# A nanobody against a putative tail fiber assembly protein

The starting design was a 115-residue nanobody directed at a putative tail fiber assembly protein from Enterobacterales, possibly one domain of it. All structures and binding effects described here were computed, and none was measured.

Target sequence: MVRSQKCELMKTPFTSAQWQQQAGYEKQHLMGVAKEHIASLQYAVDLKMATDEEQAALAEWKKYCVLLNRVDCSAAPDIQWPELPS

Starting nanobody: QVQLVESGGALVQPGGSLRLSCAASGFTSPILSVRWYRQAPGKEREWVAGMGYYLNLISYEDSVKGRFTISRDDARNTVYLQMNSLKPEDTAVYYCNVLSDGNYWGQGTQVTVSS

Predicted complex (target, then binder):
Amino acid sequence: MVRSQKCELMKTPFTSAQWQQQAGYEKQHLMGVAKEHIASLQYAVDLKMATDEEQAALAEWKKYCVLLNRVDCSAAPDIQWPELPS
Amino acid sequence: QVQLVESGGALVQPGGSLRLSCAASGFTSPILSVRWYRQAPGKEREWVAGMGYYLNLISYEDSVKGRFTISRDDARNTVYLQMNSLKPEDTAVYYCNVLSDGNYWGQGTQVTVSS
Repeated sequence: MVRSQKCELMKTPFTSAQWQQQAGYEKQHLMGVAKEHIASLQYAVDLKMATDEEQAALAEWKKYCVLLNRVDCSAAPDIQWPELPS
Repeated sequence: QVQLVESGGALVQPGGSLRLSCAASGFTSPILSVRWYRQAPGKEREWVAGMGYYLNLISYEDSVKGRFTISRDDARNTVYLQMNSLKPEDTAVYYCNVLSDGNYWGQGTQVTVSS
């Protein structure tokens, strides 16, 4: 369900471009955090040292990155950020 | 450990005022933004107000503009929602949402506007 109707009904005292820039910064920051988690887990998998828990965590962090990449910053300020993996 | 504690919810008559607080503690990464959401029984959670820290942005949902004011006290690491001219339609559980190294939610505070 795309809720662009809700975004079209909102008015802000600041421009849409400013909110999109704010959201872009937030997305980039969250992507960076996720990439750090993935890098360390990927080393364990590549070296065939990963536990079952580490393999599952890697999959969850990769899924989180996919969801983050799909976040539409034009929906700012009402963005549904994905929840962190455990 | 990260904690978000909302407070200030109460029963109030129409036309009344309340100030909600969201006290943040235990964050080791910078706070990027704070949003207030509300959820009435049987309804989806809806965005009410937001504050973006990178560009110091503030905005409100149309039905609360002119009545609600979001503000922050960086010394106390606390965000506020001043709610004036309250209506029965404002009755909901109000949630603080903080974005930092992840997406965090408080447990909510109940606001009831009834005569």

Numbering runs sequentially along each chain and follows no antibody scheme.

The nanobody lay across a helical stretch of the target and the adjoining loops. From CDR1, Ser33 hydrogen-bonded to the target's Glu26, and Arg35 formed a salt bridge with it. From CDR2, Tyr54, Leu55 and Leu57 gathered around the target's Gln22. CDR3 reached the target's Leu30, Trp81 and Leu84, while framework residues Tyr37 and Trp47 met its Asp78.

Each candidate was made from, and compared with, the reference: the best design up to that point, initially the starting one.

## 1. L32P and G52T

With L32P and G52T, the candidate ranked far worse and gave no reliable complex. The binder's Leu32 had rested against the target's Glu26 and His29 and made a backbone hydrogen bond to Gln22, while Gly52 only grazed the target's Trp19 and Gln22. Proline may have distorted CDR1, or threonine may have crowded the interface.

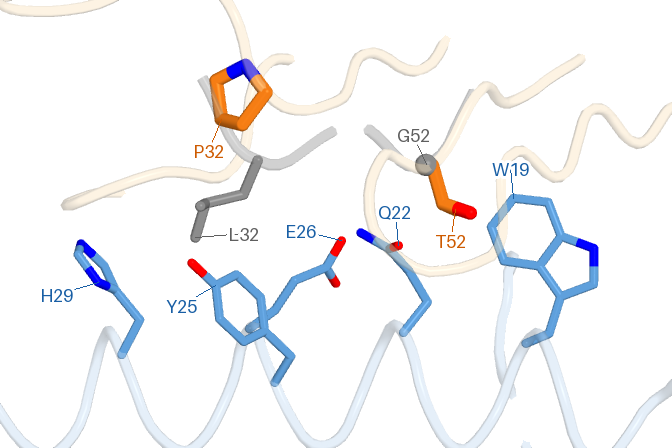
L32P and G52T overlaid on the reference pose near target Trp19, Gln22, Glu26 and His29, with old side chains gray, new ones orange and target residues blue. Throughout, dashed lines are the polar contacts of just the one model drawn; the description keeps to bonds found in a majority of the models.

## 2. S33R and S59G

S33R with S59G greatly reduced predicted binding, leaving the pose uncertain. The binder's Ser33 had hydrogen-bonded to the target's Glu26, and Ser59 had lain against its Trp19. Arginine complements glutamate in charge but may have been too long here, and glycine removed the side chain that met the indole.

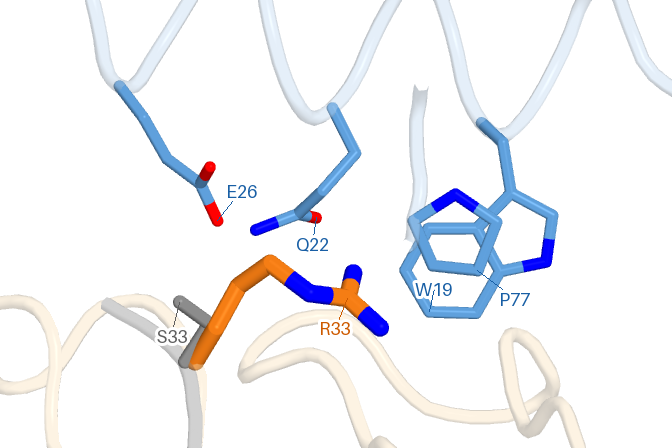
S33R overlaid on the reference pose near target Trp19, Gln22, Glu26 and Pro77.

## 3. L57R and D101S

The pair L57R and D101S was predicted to be very harmful. The binder's Leu57 had nestled among the target's Phe14, Gln18, Trp19 and Gln22, whereas Asp101 made only glancing contacts. No dependable pose emerged. A charge in that partly aromatic pocket was the likelier cause, though it was not tested alone.

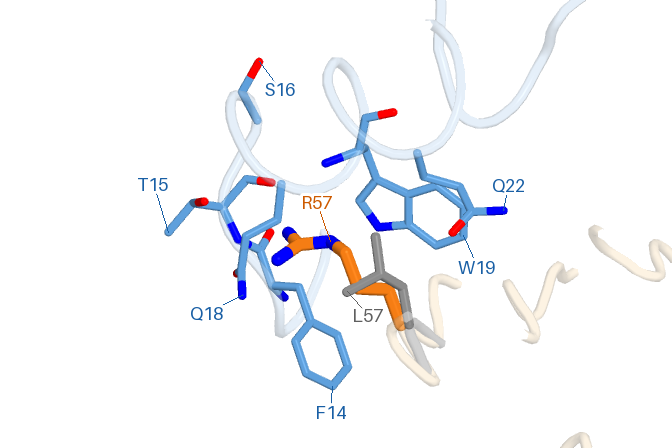
L57R overlaid on the reference pose near target Phe14, Gln18, Trp19 and Gln22.

## 4. G52D and N103R

Combining G52D with N103R gave a far poorer predicted binder, with no settled placement. The binder's Asn103 had touched the target's Trp81 and hydrogen-bonded to its backbone. Arginine may have been too large there, or aspartate at 52 may have put an unpaired charge beside the target's Trp19.

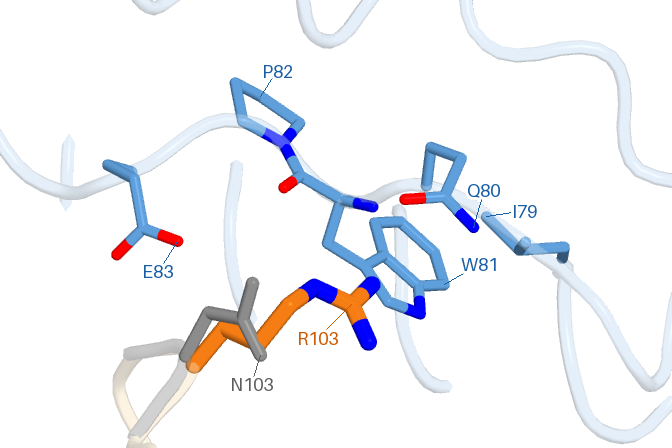
N103R overlaid on the reference pose near target Gln80, Trp81 and Pro82.

## 5. G52R

G52R alone was predicted to be severely damaging, and no credible complex formed. The binder's Gly52 had offered little contact to lose, so its value probably lay in leaving room for the target's Trp19 and Gln22, or in allowing CDR2 its backbone shape.

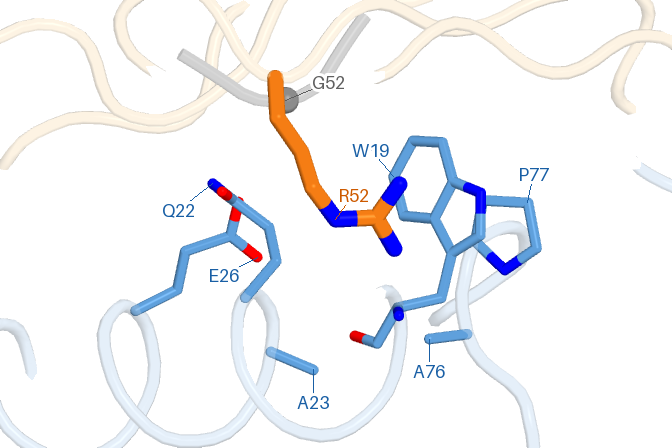
G52R overlaid on the reference pose near target Trp19, Gln22, Ala23 and Glu26.

## 6. L32N, L55I and S59L

A candidate carrying L32N, L55I and S59L ranked far worse and could not be placed reliably. Asparagine made position 32 polar where leucine had covered the target's Glu26 and His29. Isoleucine moved the branch point of a side chain fitted against the target's Gln18, Gln21 and Gln22, and leucine at 59 added bulk beside its Trp19. Any of these could have been responsible.

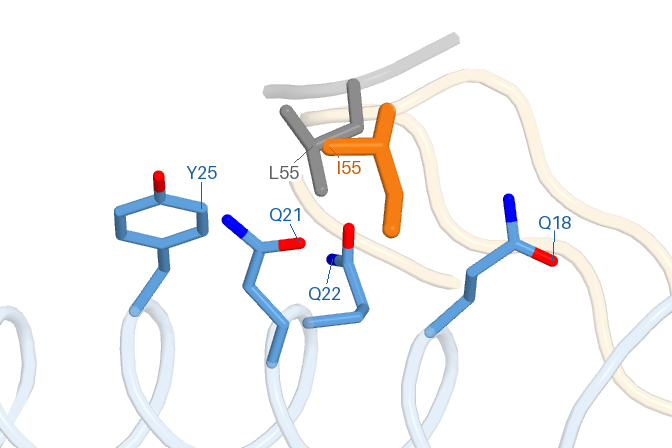
L55I with target Gln18, Gln21, Gln22 and Tyr25.

## 7. S59L and L99Y

With S59L and L99Y, predicted binding fell sharply and the pose became doubtful. The binder's Leu99 had sat among the target's Glu26, Leu30 and Trp81, where a tyrosine ring may not have fitted. S59L, shared with the previous candidate, was just as plausible a cause.

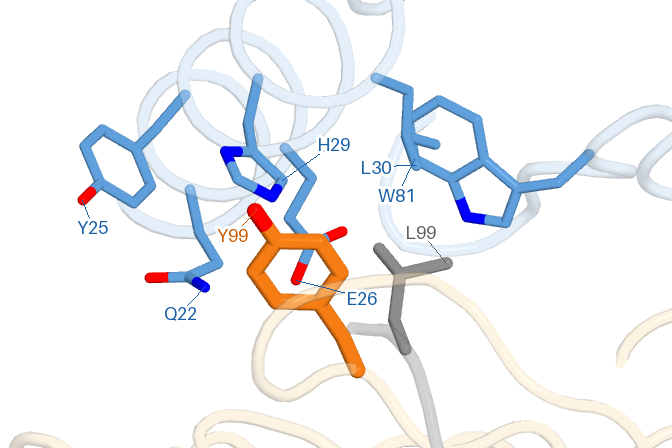
L99Y with target Glu26, His29, Leu30 and Trp81.

## 8. S29H and L99V

S29H together with L99V improved predicted binding, and this candidate became the reference. The binder's Ser29 had made no steady contact, whereas histidine brushed the target's His29 and Val33. Valine at 99 kept leucine's partners, the target's Glu26, Leu30 and Trp81. The longer reach at 29 or the more compact hydrophobic group at 99 may have helped, but neither was isolated.

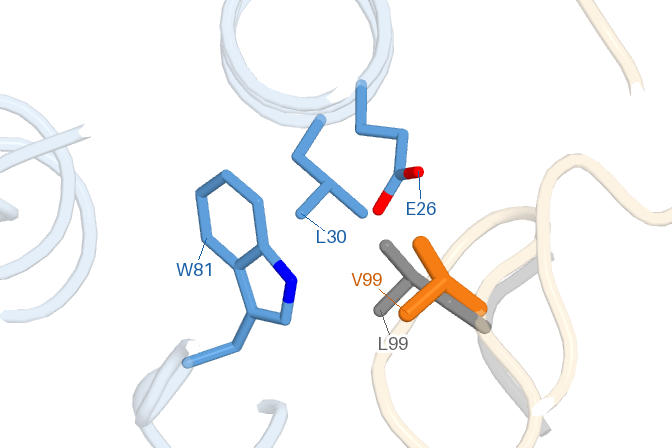
L99V with target Glu26, Leu30 and Trp81.

## 9. N103S

The single change N103S was predicted to be advantageous and was carried forward. Serine stayed against the target's Trp81 but gave up asparagine's hydrogen bond to that residue's backbone. Meanwhile, the binder's Tyr37 and Trp105 gained contact with the target's Gln80. The shorter side chain may have let the framework settle closer, outweighing the lost bond.

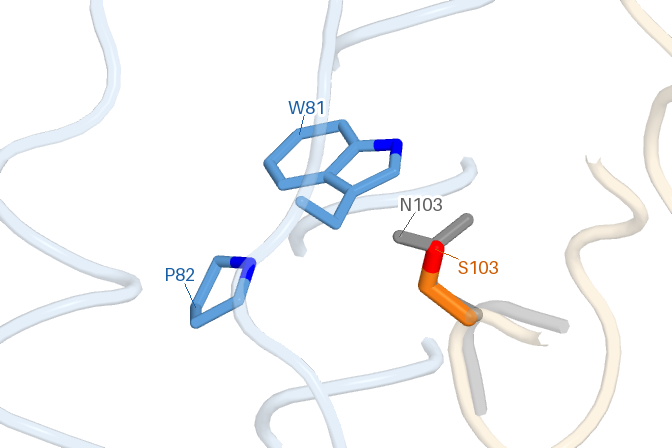
N103S with target Trp81 and Pro82.

## 10. S33H, R35Y and I58Y

Introducing S33H, R35Y and I58Y produced a much poorer predicted binder with no trustworthy pose. The binder's Ser33 and Arg35 had both engaged the target's Glu26, and Arg35 had also bonded to the backbone of its Pro77. Ile58 had only skimmed the target's Phe14 and Trp19. Neighboring rings at 33 and 35 may have crowded the site, although the three changes could not be separated.

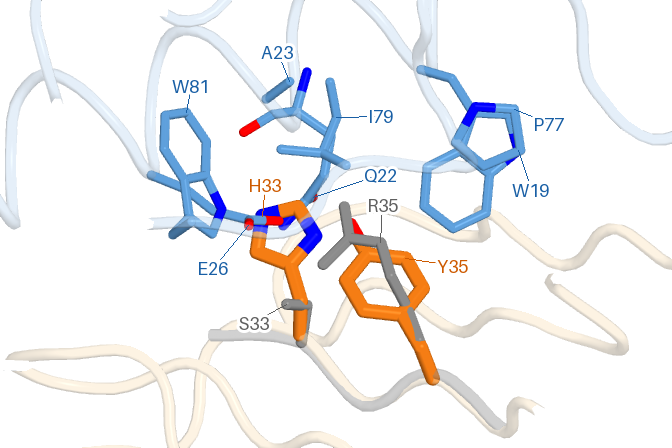
R35Y and S33H overlaid on the reference pose near target Trp19, Glu26, Pro77 and Trp81.

## 11. R35H, Y54L and D101E

The candidate with R35H, Y54L and D101E ranked better and replaced the reference. Histidine at 35 gave up the salt bridge to the target's Glu26 and the bond to its Pro77 backbone, leaning instead against Trp19 and Pro77. Leucine at 54 preserved the backbone hydrogen bond to the target's Gln22 and the contacts with Gln22 and Tyr25. Glu101 touched the target only lightly, where aspartate had rested on its Val33.

Elsewhere, the binder's His29 gained a hydrogen bond and closer contact with the target's His29. Leu55 reached the target's Tyr25 as Leu32 left it, and Tyr37 lost contacts with the target's Ile79 and Gln80. No single change could be credited, but the salt bridge was evidently dispensable in this combination.

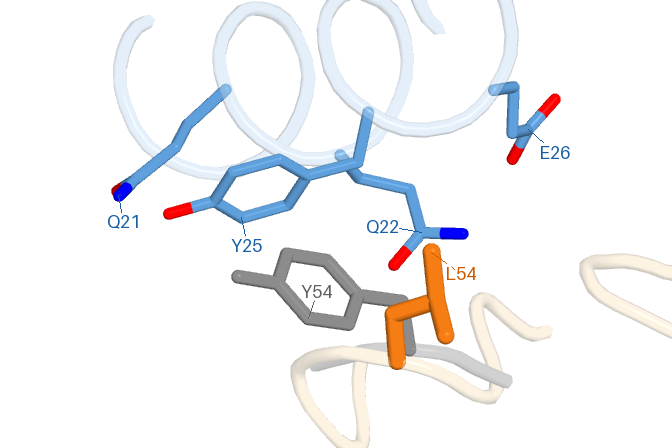
Y54L with target Gln21, Gln22, Tyr25 and Glu26.

## 12. G52K

Made on the updated reference, G52K ranked far worse and yielded no convincing complex. The binder's glycine still lay in slight contact with the target's Trp19 and Gln22. Lysine fared like arginine, and like the candidates containing threonine or aspartate, suggesting that this position had little room for a side chain.

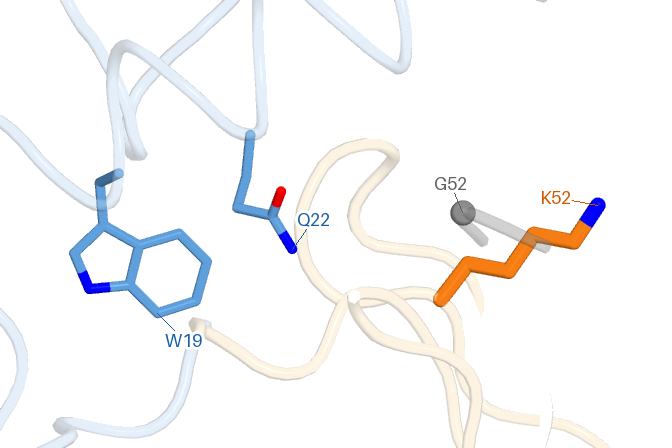
G52K with target Trp19 and Gln22.

## 13. L57R and Y104H

L57R paired with Y104H was predicted to be highly damaging, and the pose was unresolved. Arginine again replaced the leucine lying against the target's Phe14 and Trp19, while histidine offered the target's Leu84 a smaller, more polar ring than tyrosine had. The repeat cast further suspicion on L57R without isolating it.

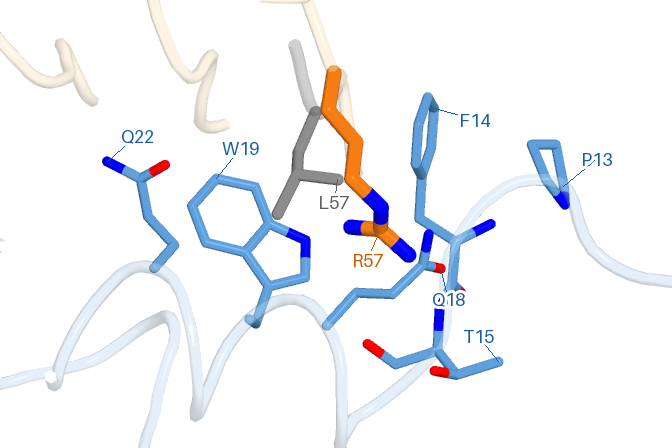
L57R overlaid on the reference pose near target Phe14, Gln18, Trp19 and Gln22.

## 14. G102W

On its own, G102W drastically reduced predicted binding and left no reliable pose. The binder's Gly102 had just grazed the target's Leu30 and Leu84. Although those neighbors were hydrophobic, an indole may have been too big for the gap, or CDR3 may have needed glycine to turn.

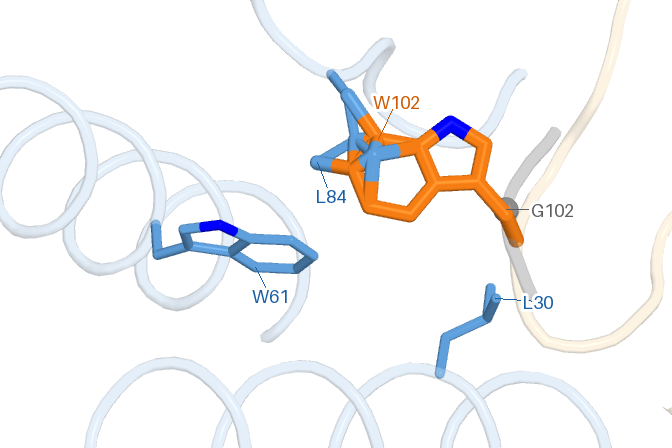
G102W with target Leu30, Trp61 and Leu84.

## 15. I58F

I58F left predicted binding essentially unchanged, so the reference was kept. Phenylalanine made fuller contact with the target's Phe14 than isoleucine had, but the binder's Arg45 lost its hydrogen bond to the target's Gln80. The two effects may have cancelled.

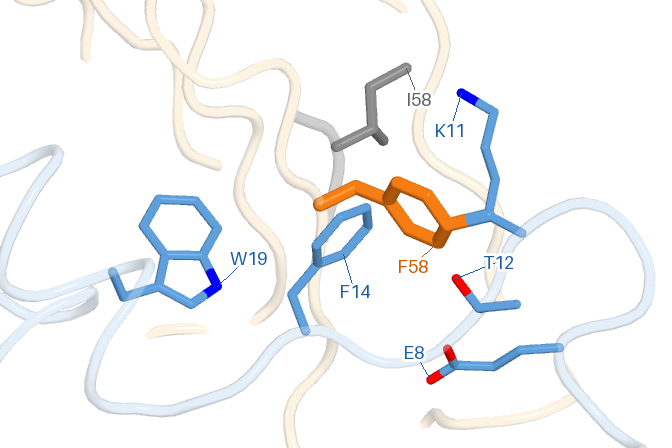
I58F with target Lys11, Thr12, Phe14 and Trp19.

## 16. N56Y, S103T and Y104S

Together, N56Y, S103T and Y104S were predicted to be very harmful, with no well-defined complex. Tyrosine enlarged a residue that had scarcely met the target's Phe14, threonine added a branch beside its Trp81, and serine removed the ring that had covered its Leu84. Losing that ring was a plausible cause, but not a demonstrated one.

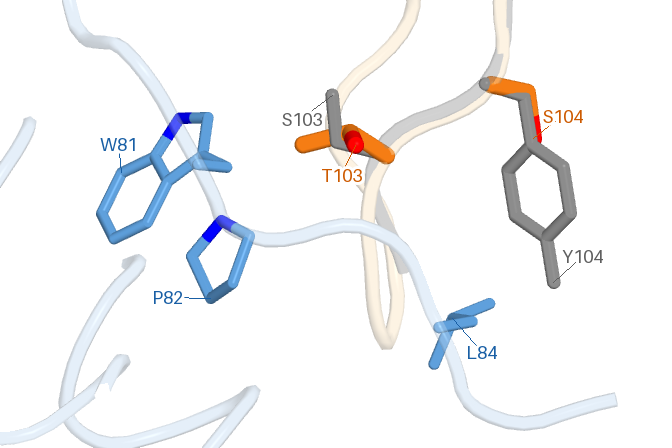
S103T and Y104S overlaid on the reference pose near target Trp81, Pro82 and Leu84.

## The best design and what the target wants

Candidate 11 was the best overall, carrying S29H, R35H, Y54L, L99V, D101E and N103S. It ranked far better than the starting design, and its interface was predicted with confidence.

Final nanobody: QVQLVESGGALVQPGGSLRLSCAASGFTHPILSVHWYRQAPGKEREWVAGMGYLLNLISYEDSVKGRFTISRDDARNTVYLQMNSLKPEDTAVYYCNVVSEGSYWGQGTQVTVSS

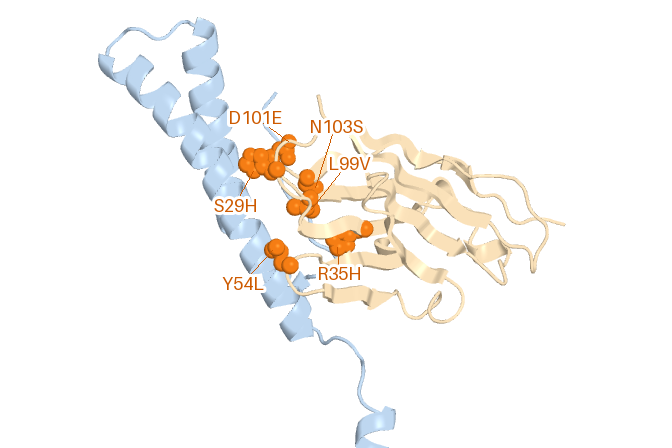
The whole final complex, with the target pale blue, the binder pale orange and side chains that differ from the start as orange spheres.

Along the target's helix, the predictions favored nonpolar side chains of moderate size: leucines at binder positions 32, 54, 55 and 57, with backbone hydrogen bonds from the first three to the target's Gln22, and valine at 99 beside its Glu26. Serines at 33 and 59 supplied short hydrogen bonds to the target's Glu26 and Trp19. Histidines at 29 and 35 met the target's His29 and its Trp19 and Pro77, respectively.

At the target's loops, the favored design placed a small serine at 103 against Trp81 and an aromatic residue at 104 against Leu84. Its framework Tyr37, Arg45 and Trp47 engaged the target's Pro77, Asp78 and Gln80.

The clearest things to avoid were long, charged replacements for the binder's Gly52 and tryptophan in place of Gly102. Arginine at 57 and added bulk at 33, 59, 99 or 103 were also disfavored, though only in combination with other changes. Overall, the predictions favored compact, closely fitting side chains, with both glycines left in place.